The binding site on this bacterial HicA-family addiction module toxin mixes lysines, polar groups and hydrophobic side chains across a helix and adjoining strands, so a binder had to accommodate charge, hydrogen bonding and shape together. All structures and outcomes here were computed, and no affinity was measured.

Target sequence: MKYKEVIKKLKQMGCEEIPRKGGGSHRKWYNPSNKVVVSIPDWGNKDLKLGTLRKIIRQLDLDWEEFKNL

Starting nanobody (VHH): QVQLQESGGGLVQAGGSLRLSCAASGQIDSSFTMGWFRQAPGKEREFVALIVLIDGDTYYADSVQGRFTISRDNAETTVYLQMNSLKPEDTAVYYCAAAEFVISTRESKYEYWGQGTQVTVSS

Folding the sequences together gives this model.
């Protein structure tokens, strides 16, 4: 699953991107329901590893099965 | 696995300075946030400072802002806490902590912890 697909699902689950102050390969995402921030690698067309995705979703206190099925 | 080892604690007079170090080993990379928490006797552990390894962004508890500085070495395997203008209320056990991907002041989000180092600030 690529970064663009991940963020599409996160937006559907109510998460928001925090504007970055400069360049870089990372993007910060915010879950307003619990005020948790994660840093997500934006590797463009390269897939994020499943273990990375599962950990990010868990850190955001989101349901993995809901995320996967969107 | 990540292992964290704190050092640099000790006894210092009010107004003095100390530098804490946290050496990280194991499977740690730039996707981690590293931080410092502290626990005074009879109190809950509280957030002190964090650094996001991927971009170097830092965040501080209000009580230490302007006095403490978190930094890292070029290899990003050691994180430092420079503590200036120390006060007796800074007396605590200081813990290094690490978590992958998350940026948070909540101790419950941190996966890895050091053993702690005592800092005592006398008046």
């Amino acid at each position: 699953m690529k970064y663009k697909e991940v963020i599409k699902k996160l937006k559907q689950m109510g998460c928001e991107e925090i504007p970055r102050k400069g360049g870089g390969s990372h993007r910060k995402w915010y879950n307003p329901s619990n005020k948790v921030v994660v840093s997500i690698p934006d590797w463009g067309n390269k897939d994020l590893k499943l273990g990375t995705l599962r950990k990010i979703i868990r850190q955001l206190d989101l349901d993995w099965e809901e995320f996967k099925n969107l | 696995q990540v292992q964290l080892q704190e050092s640099g604690g000790g006894l210092v007079q009010a107004g003095g300075s100390l530098r804490l170090s946290c050496a990280a080993s194991g499977q740690i990379d730039s996707s981690f946030t590293m931080g410092w928490f502290r626990q005074a006797p009879g109190k809950e552990r509280e957030f002190v400072a964090l650094i996001v390894l991927i971009d170097g962004d830092t965040y501080y508890a209000d009580s230490v802002q302007g006095r403490f500085t978190i930094s890292r070495d070029n290899a990003e395997t050691t994180v430092y806490l420079q503590m200036n203008s120390l006060k007796p209320e800074d007396t605590a056990v200081y813990y290094c902590a690490a978590a992958e991907f998350v940026i948070s002041t909540r101790e419950s989000k941190y996966e890895y912890w050091g053993q702690g180092t005592q800092v005592t600030v006398s008046s």

Residues were numbered sequentially along each chain, without an antibody numbering scheme. Each variant was made from, and compared with, the best design so far, called the template. All mutations were in the binder.

The first variant, F101Y+I103L, altered CDR3. F101 lay against target T52, K55 and I56, and I103 against target K28 and V37, while their backbones hydrogen-bonded to those of target S39 and V37, respectively. The variant was expected to bind more weakly than the template. Y101 kept the same partners, but L103 lost K28, suggesting that leucine's different branching fitted the strands less well.

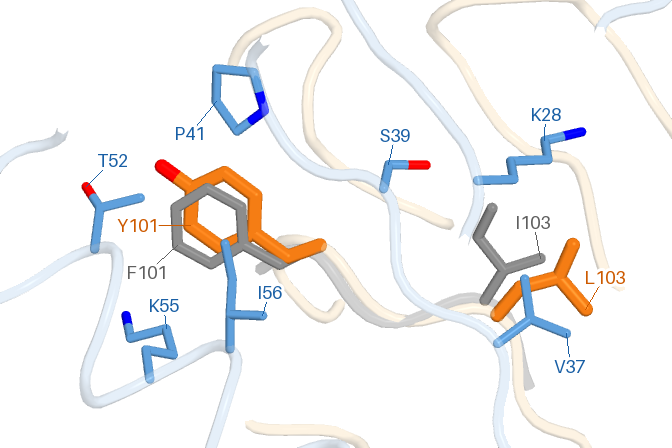
F101Y+I103L near target K28, V37, S39, T52, K55 and I56, with old side chains in gray, new ones in orange and target residues in blue. Dashes in these pictures mark polar contacts in a single prediction; a bond that most other predictions lack is treated as absent in the text.

In E100D+F101W, the ring at 101 was enlarged and its neighbor E100, which formed a salt bridge with target K55 and a backbone hydrogen bond to target Q59, was shortened. Predicted binding strength fell. Both residues kept their interactions and W101 also reached target P41, so the contacts did not explain the decline.

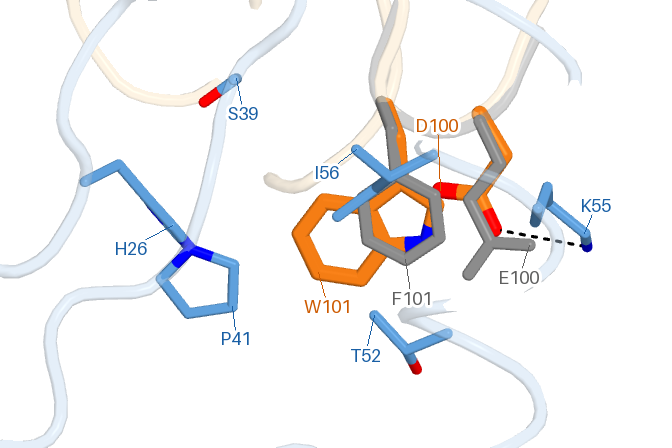
E100D+F101W with target S39, P41, T52, K55 and I56.

D55E+E100R+F101I changed the same pair along with CDR2 residue D55, a salt-bridge partner of target K28. Introduced into the template, it produced a large loss in predicted binding. No reliable complex was obtained. Placing arginine beside K55 and removing the aromatic ring were both plausible causes.

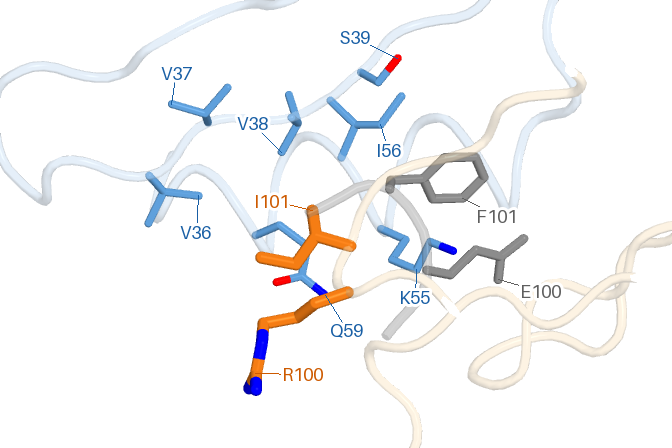
E100R and F101I with target V37, S39, K55, I56 and Q59.

I103L+E111Y combined leucine at the strand contact with replacement of E111, a CDR3 residue that bonded to target K55 and Q59. This variant was predicted to bind far worse. Its placement was uncertain. Since the earlier leucine variant had still docked, the bulky tyrosine may have contributed.

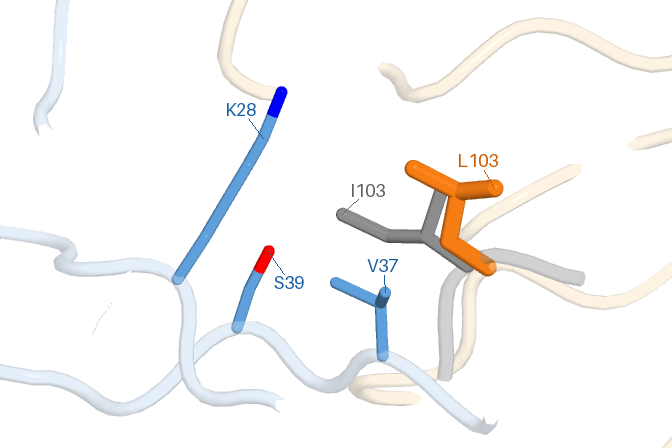
I103L with target K28, V37 and S39.

D55N+E111D neutralized a partner of target K28 and shortened a partner of target K55. Modelled affinity stayed about the same, and the template was kept. N55 only grazed K28, while D111 paired with target R58 instead. Either the original salt bridges mattered little or the changes offset each other.

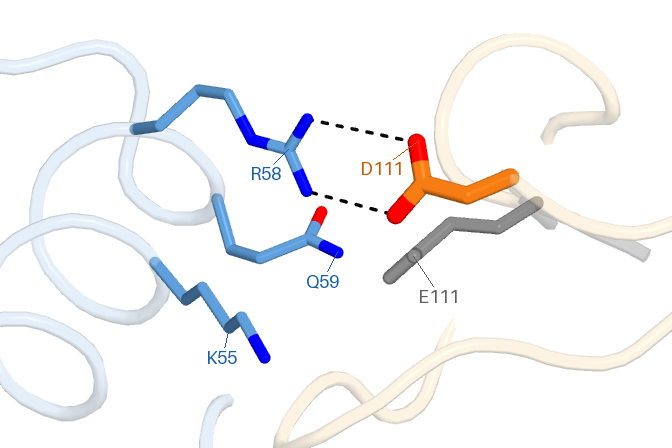
E111D with target K55, R58 and Q59.

F101Y+K109T paired tyrosine at the helix contact with removal of CDR3 K109, which touched target V36, hydrogen-bonded to the target Q59 backbone and formed a salt bridge with target D61. Much weaker binding was expected. Y101 kept its contacts and added target P41, but T109 scarcely reached Q59, and binder E100 no longer packed against K55. Threonine was perhaps too short to support this side of the loop.

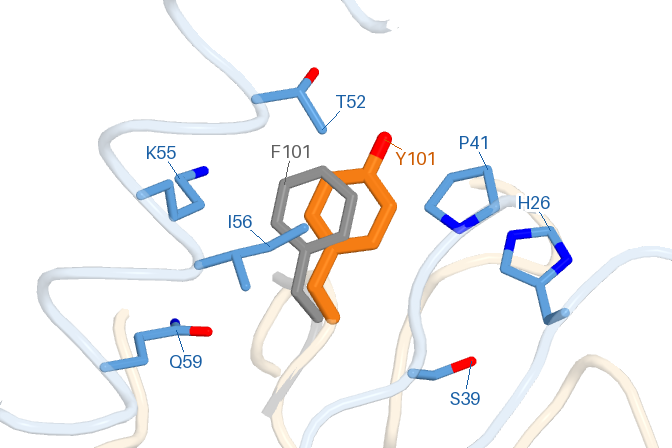
F101Y with target S39, P41, T52, K55 and I56.

D57T+E111I removed two acids, CDR2 D57 from target K28 and E111 from target K55 and Q59. Predicted binding strength held steady, and the template was retained. T57 made only marginal contact and I111 no lasting contact, possibly tolerated because binder D55 and E100 remained available to those lysines.

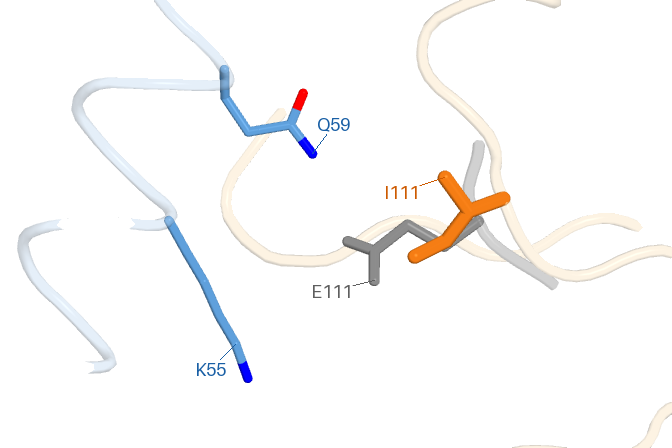
E111I with target K55 and Q59.

S31D+I54F changed CDR1 S31, which had no stable target contact, and CDR2 I54, which rested on target H26. The pair produced a gain in predicted binding and became the template. D31 hydrogen-bonded to H26, and F54 spread across target H26, K28 and S39. Either the new polar bond or the broader ring could have been responsible.

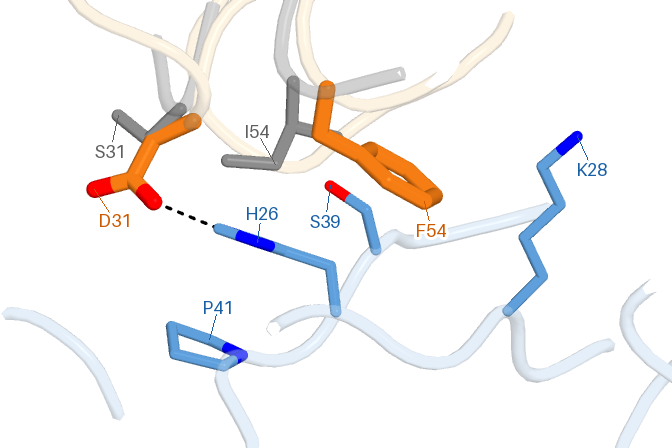
S31D+I54F with target H26, K28 and S39.

S30N+F54L replaced that ring and CDR1 S30, which brushed target H26. The variant was predicted to bind worse. N30 had no persistent contact, L54 retained only H26, and binder F101 lost the packing against target P41 that it had in this template. Reduced coverage of the strands may have played a part.

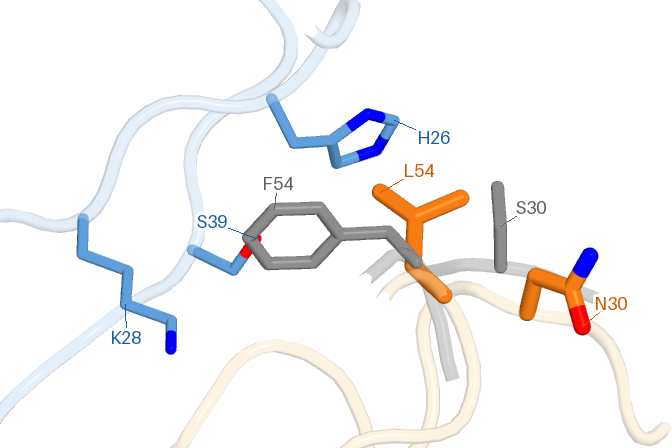
S30N+F54L with target H26, K28 and S39.

I103Y+R106S altered the isoleucine on target K28 and V37 together with CDR3 R106, which hydrogen-bonded to the target N34 backbone. Modelled affinity dropped sharply. No dependable binding geometry emerged, perhaps because tyrosine disturbed the backbone pairing with V37.

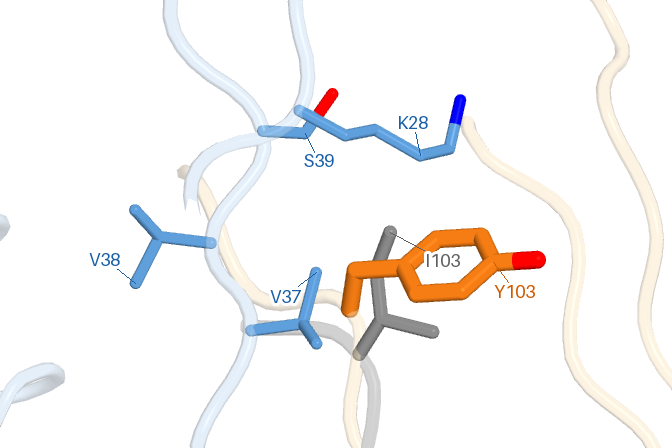
I103Y with target K28, V37, V38 and S39.

D31L+E100Y removed the acids bonded to target H26 and to target K55 and Q59. The variant was expected to bind far more weakly. It could not be placed reliably, consistent with the loss of polar anchors in separate loops.

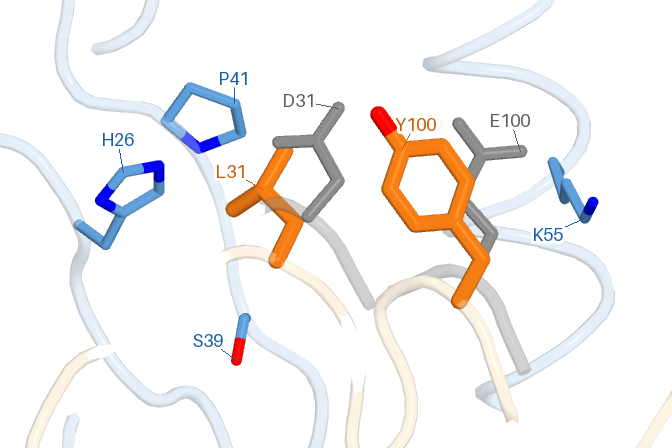
D31L+E100Y with target H26, S39, P41 and K55.

F101L+R106I replaced the ring lying on target P41, T52, K55 and I56 and the arginine bonded to target N34. Predicted binding strength shrank greatly. L101 kept its backbone bond but lost P41 and I56, and I106 made no steady contact. Leucine probably underfilled the space between strand and helix.

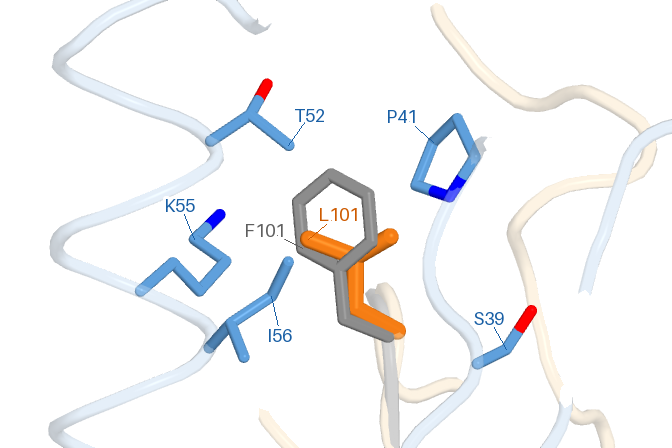
F101L with target S39, P41, T52, K55 and I56.

D55S+E100R substituted acids paired with target K28 and K55, respectively. It produced a large loss in predicted binding. S55 hardly touched K28, and R100 only skimmed K55 and Q59. Because neutralizing D55 had been tolerated earlier, charge reversal at 100 was the likelier cause.

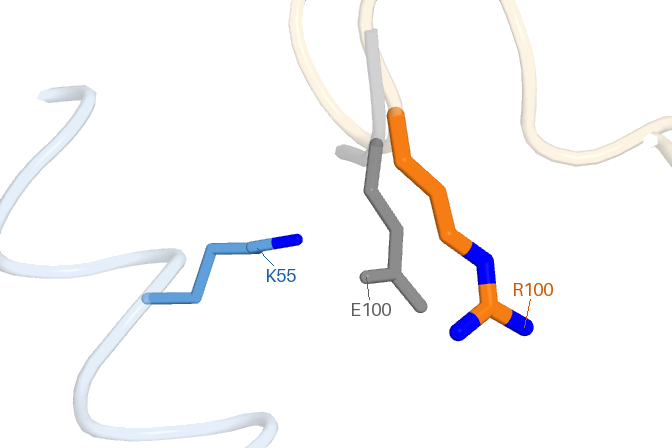
E100R with target K55.

F54S+E111D removed the ring on target H26, K28 and S39 and shortened E111, which by then only grazed target K55 and Q59. The variant was predicted to bind better and became the template. S54 touched only H26, but D111 formed a salt bridge with target R58, and binder K109 gained a backbone hydrogen bond to Q59. These CDR3 gains may have outweighed the lost packing, and a ring at 54 was evidently not required.

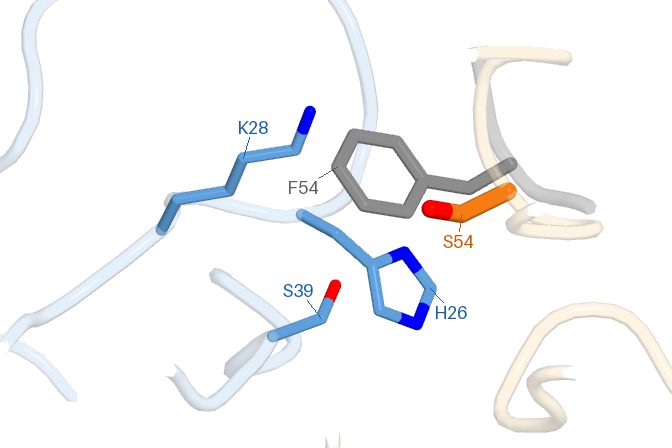
F54S with target H26, K28 and S39.

S30L+S54H+K109Y changed the serines near target H26 and the lysine bonded to target Q59 and D61. Modelled affinity rose, and all three mutations were carried forward. H54 packed against target H26 and K28 and hydrogen-bonded to target S39, Y109 lay on Q59, and L30 lightly touched target S25 and H26. Elsewhere in the binder, V102 gained packing on target V38 and a backbone hydrogen bond to Q59, D111 switched from R58 to K55, and R106 released N34. Histidine's polar ring and a resettled CDR3 may both have helped.

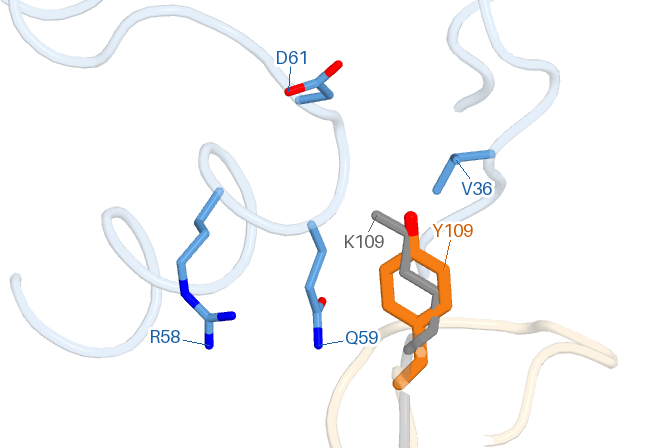
K109Y with target V36, R58, Q59 and D61.

V52T+F101P altered CDR2 V52, at the fringe of target K28 and S39, and the phenylalanine spanning strand and helix. Far weaker binding was expected. No credible complex formed in the model. Proline lacks both the aromatic ring and a backbone NH, so it probably disrupted the packing and the pairing with S39.

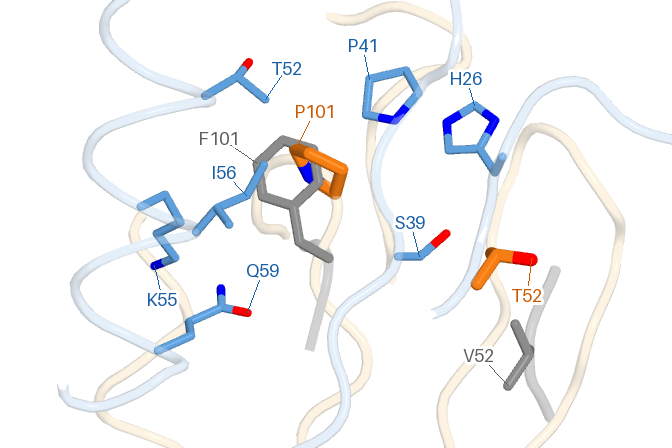
V52T+F101P with target S39, P41, T52, K55 and I56.

L30D+H54I+Y109R replaced the leucine near target S25 and H26, the histidine on target H26, K28 and S39, and the tyrosine on target Q59. Predicted binding strength fell steeply. D30 made no stable contact and I54 kept only H26. R109 bonded to Q59 and D61 and binder R106 regained N34, but V102 lost its recent contacts and D111 lost K55. The restored polar bonds apparently did not compensate.

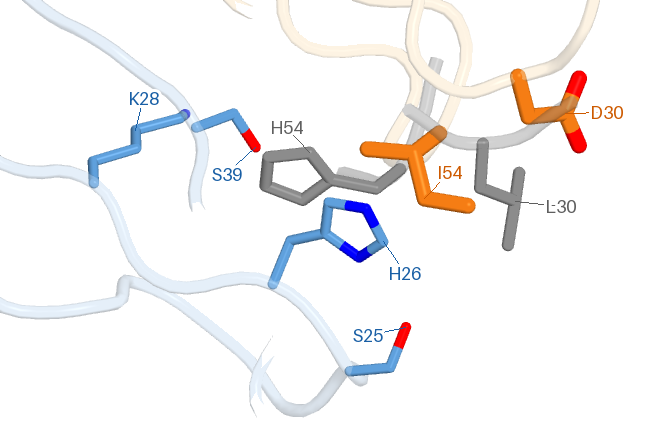
L30D and H54I with target S25, H26, K28 and S39.

The best design carried S30L+S31D+I54H+K109Y+E111D and was predicted to bind far better than the starting nanobody, with a confidently modelled interface.

Final sequence: QVQLQESGGGLVQAGGSLRLSCAASGQIDLDFTMGWFRQAPGKEREFVALIVLHDGDTYYADSVQGRFTISRDNAETTVYLQMNSLKPEDTAVYYCAAAEFVISTRESYYDYWGQGTQVTVSS

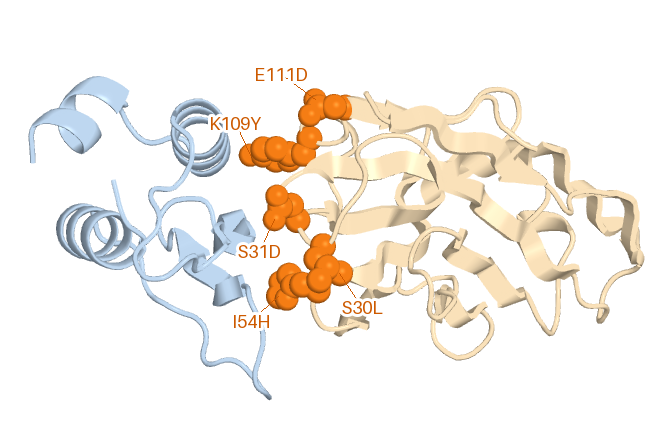
The final complex, with the target in pale blue, the binder in pale orange and side chains differing from the start as orange spheres.

Because mutations were always combined, individual preferences remained inferences. The predictions favored a CDR3 whose backbone paired with target V37 and S39, with F101 filling the space among target P41, T52, K55 and I56, β-branched I103 on the strands, and acidic E100 facing target K55. Around this core, they favored an acid at binder position 31 for target H26, a polar ring at 54 for target H26, K28 and S39, and tyrosine at 109 against target Q59. The binder acids at 55, 57 and 111 suited the basic surface but appeared more dispensable. The changes to avoid, according to the predictions, were positive charge or bulk at 100 and any of the tested replacements of F101 or I103.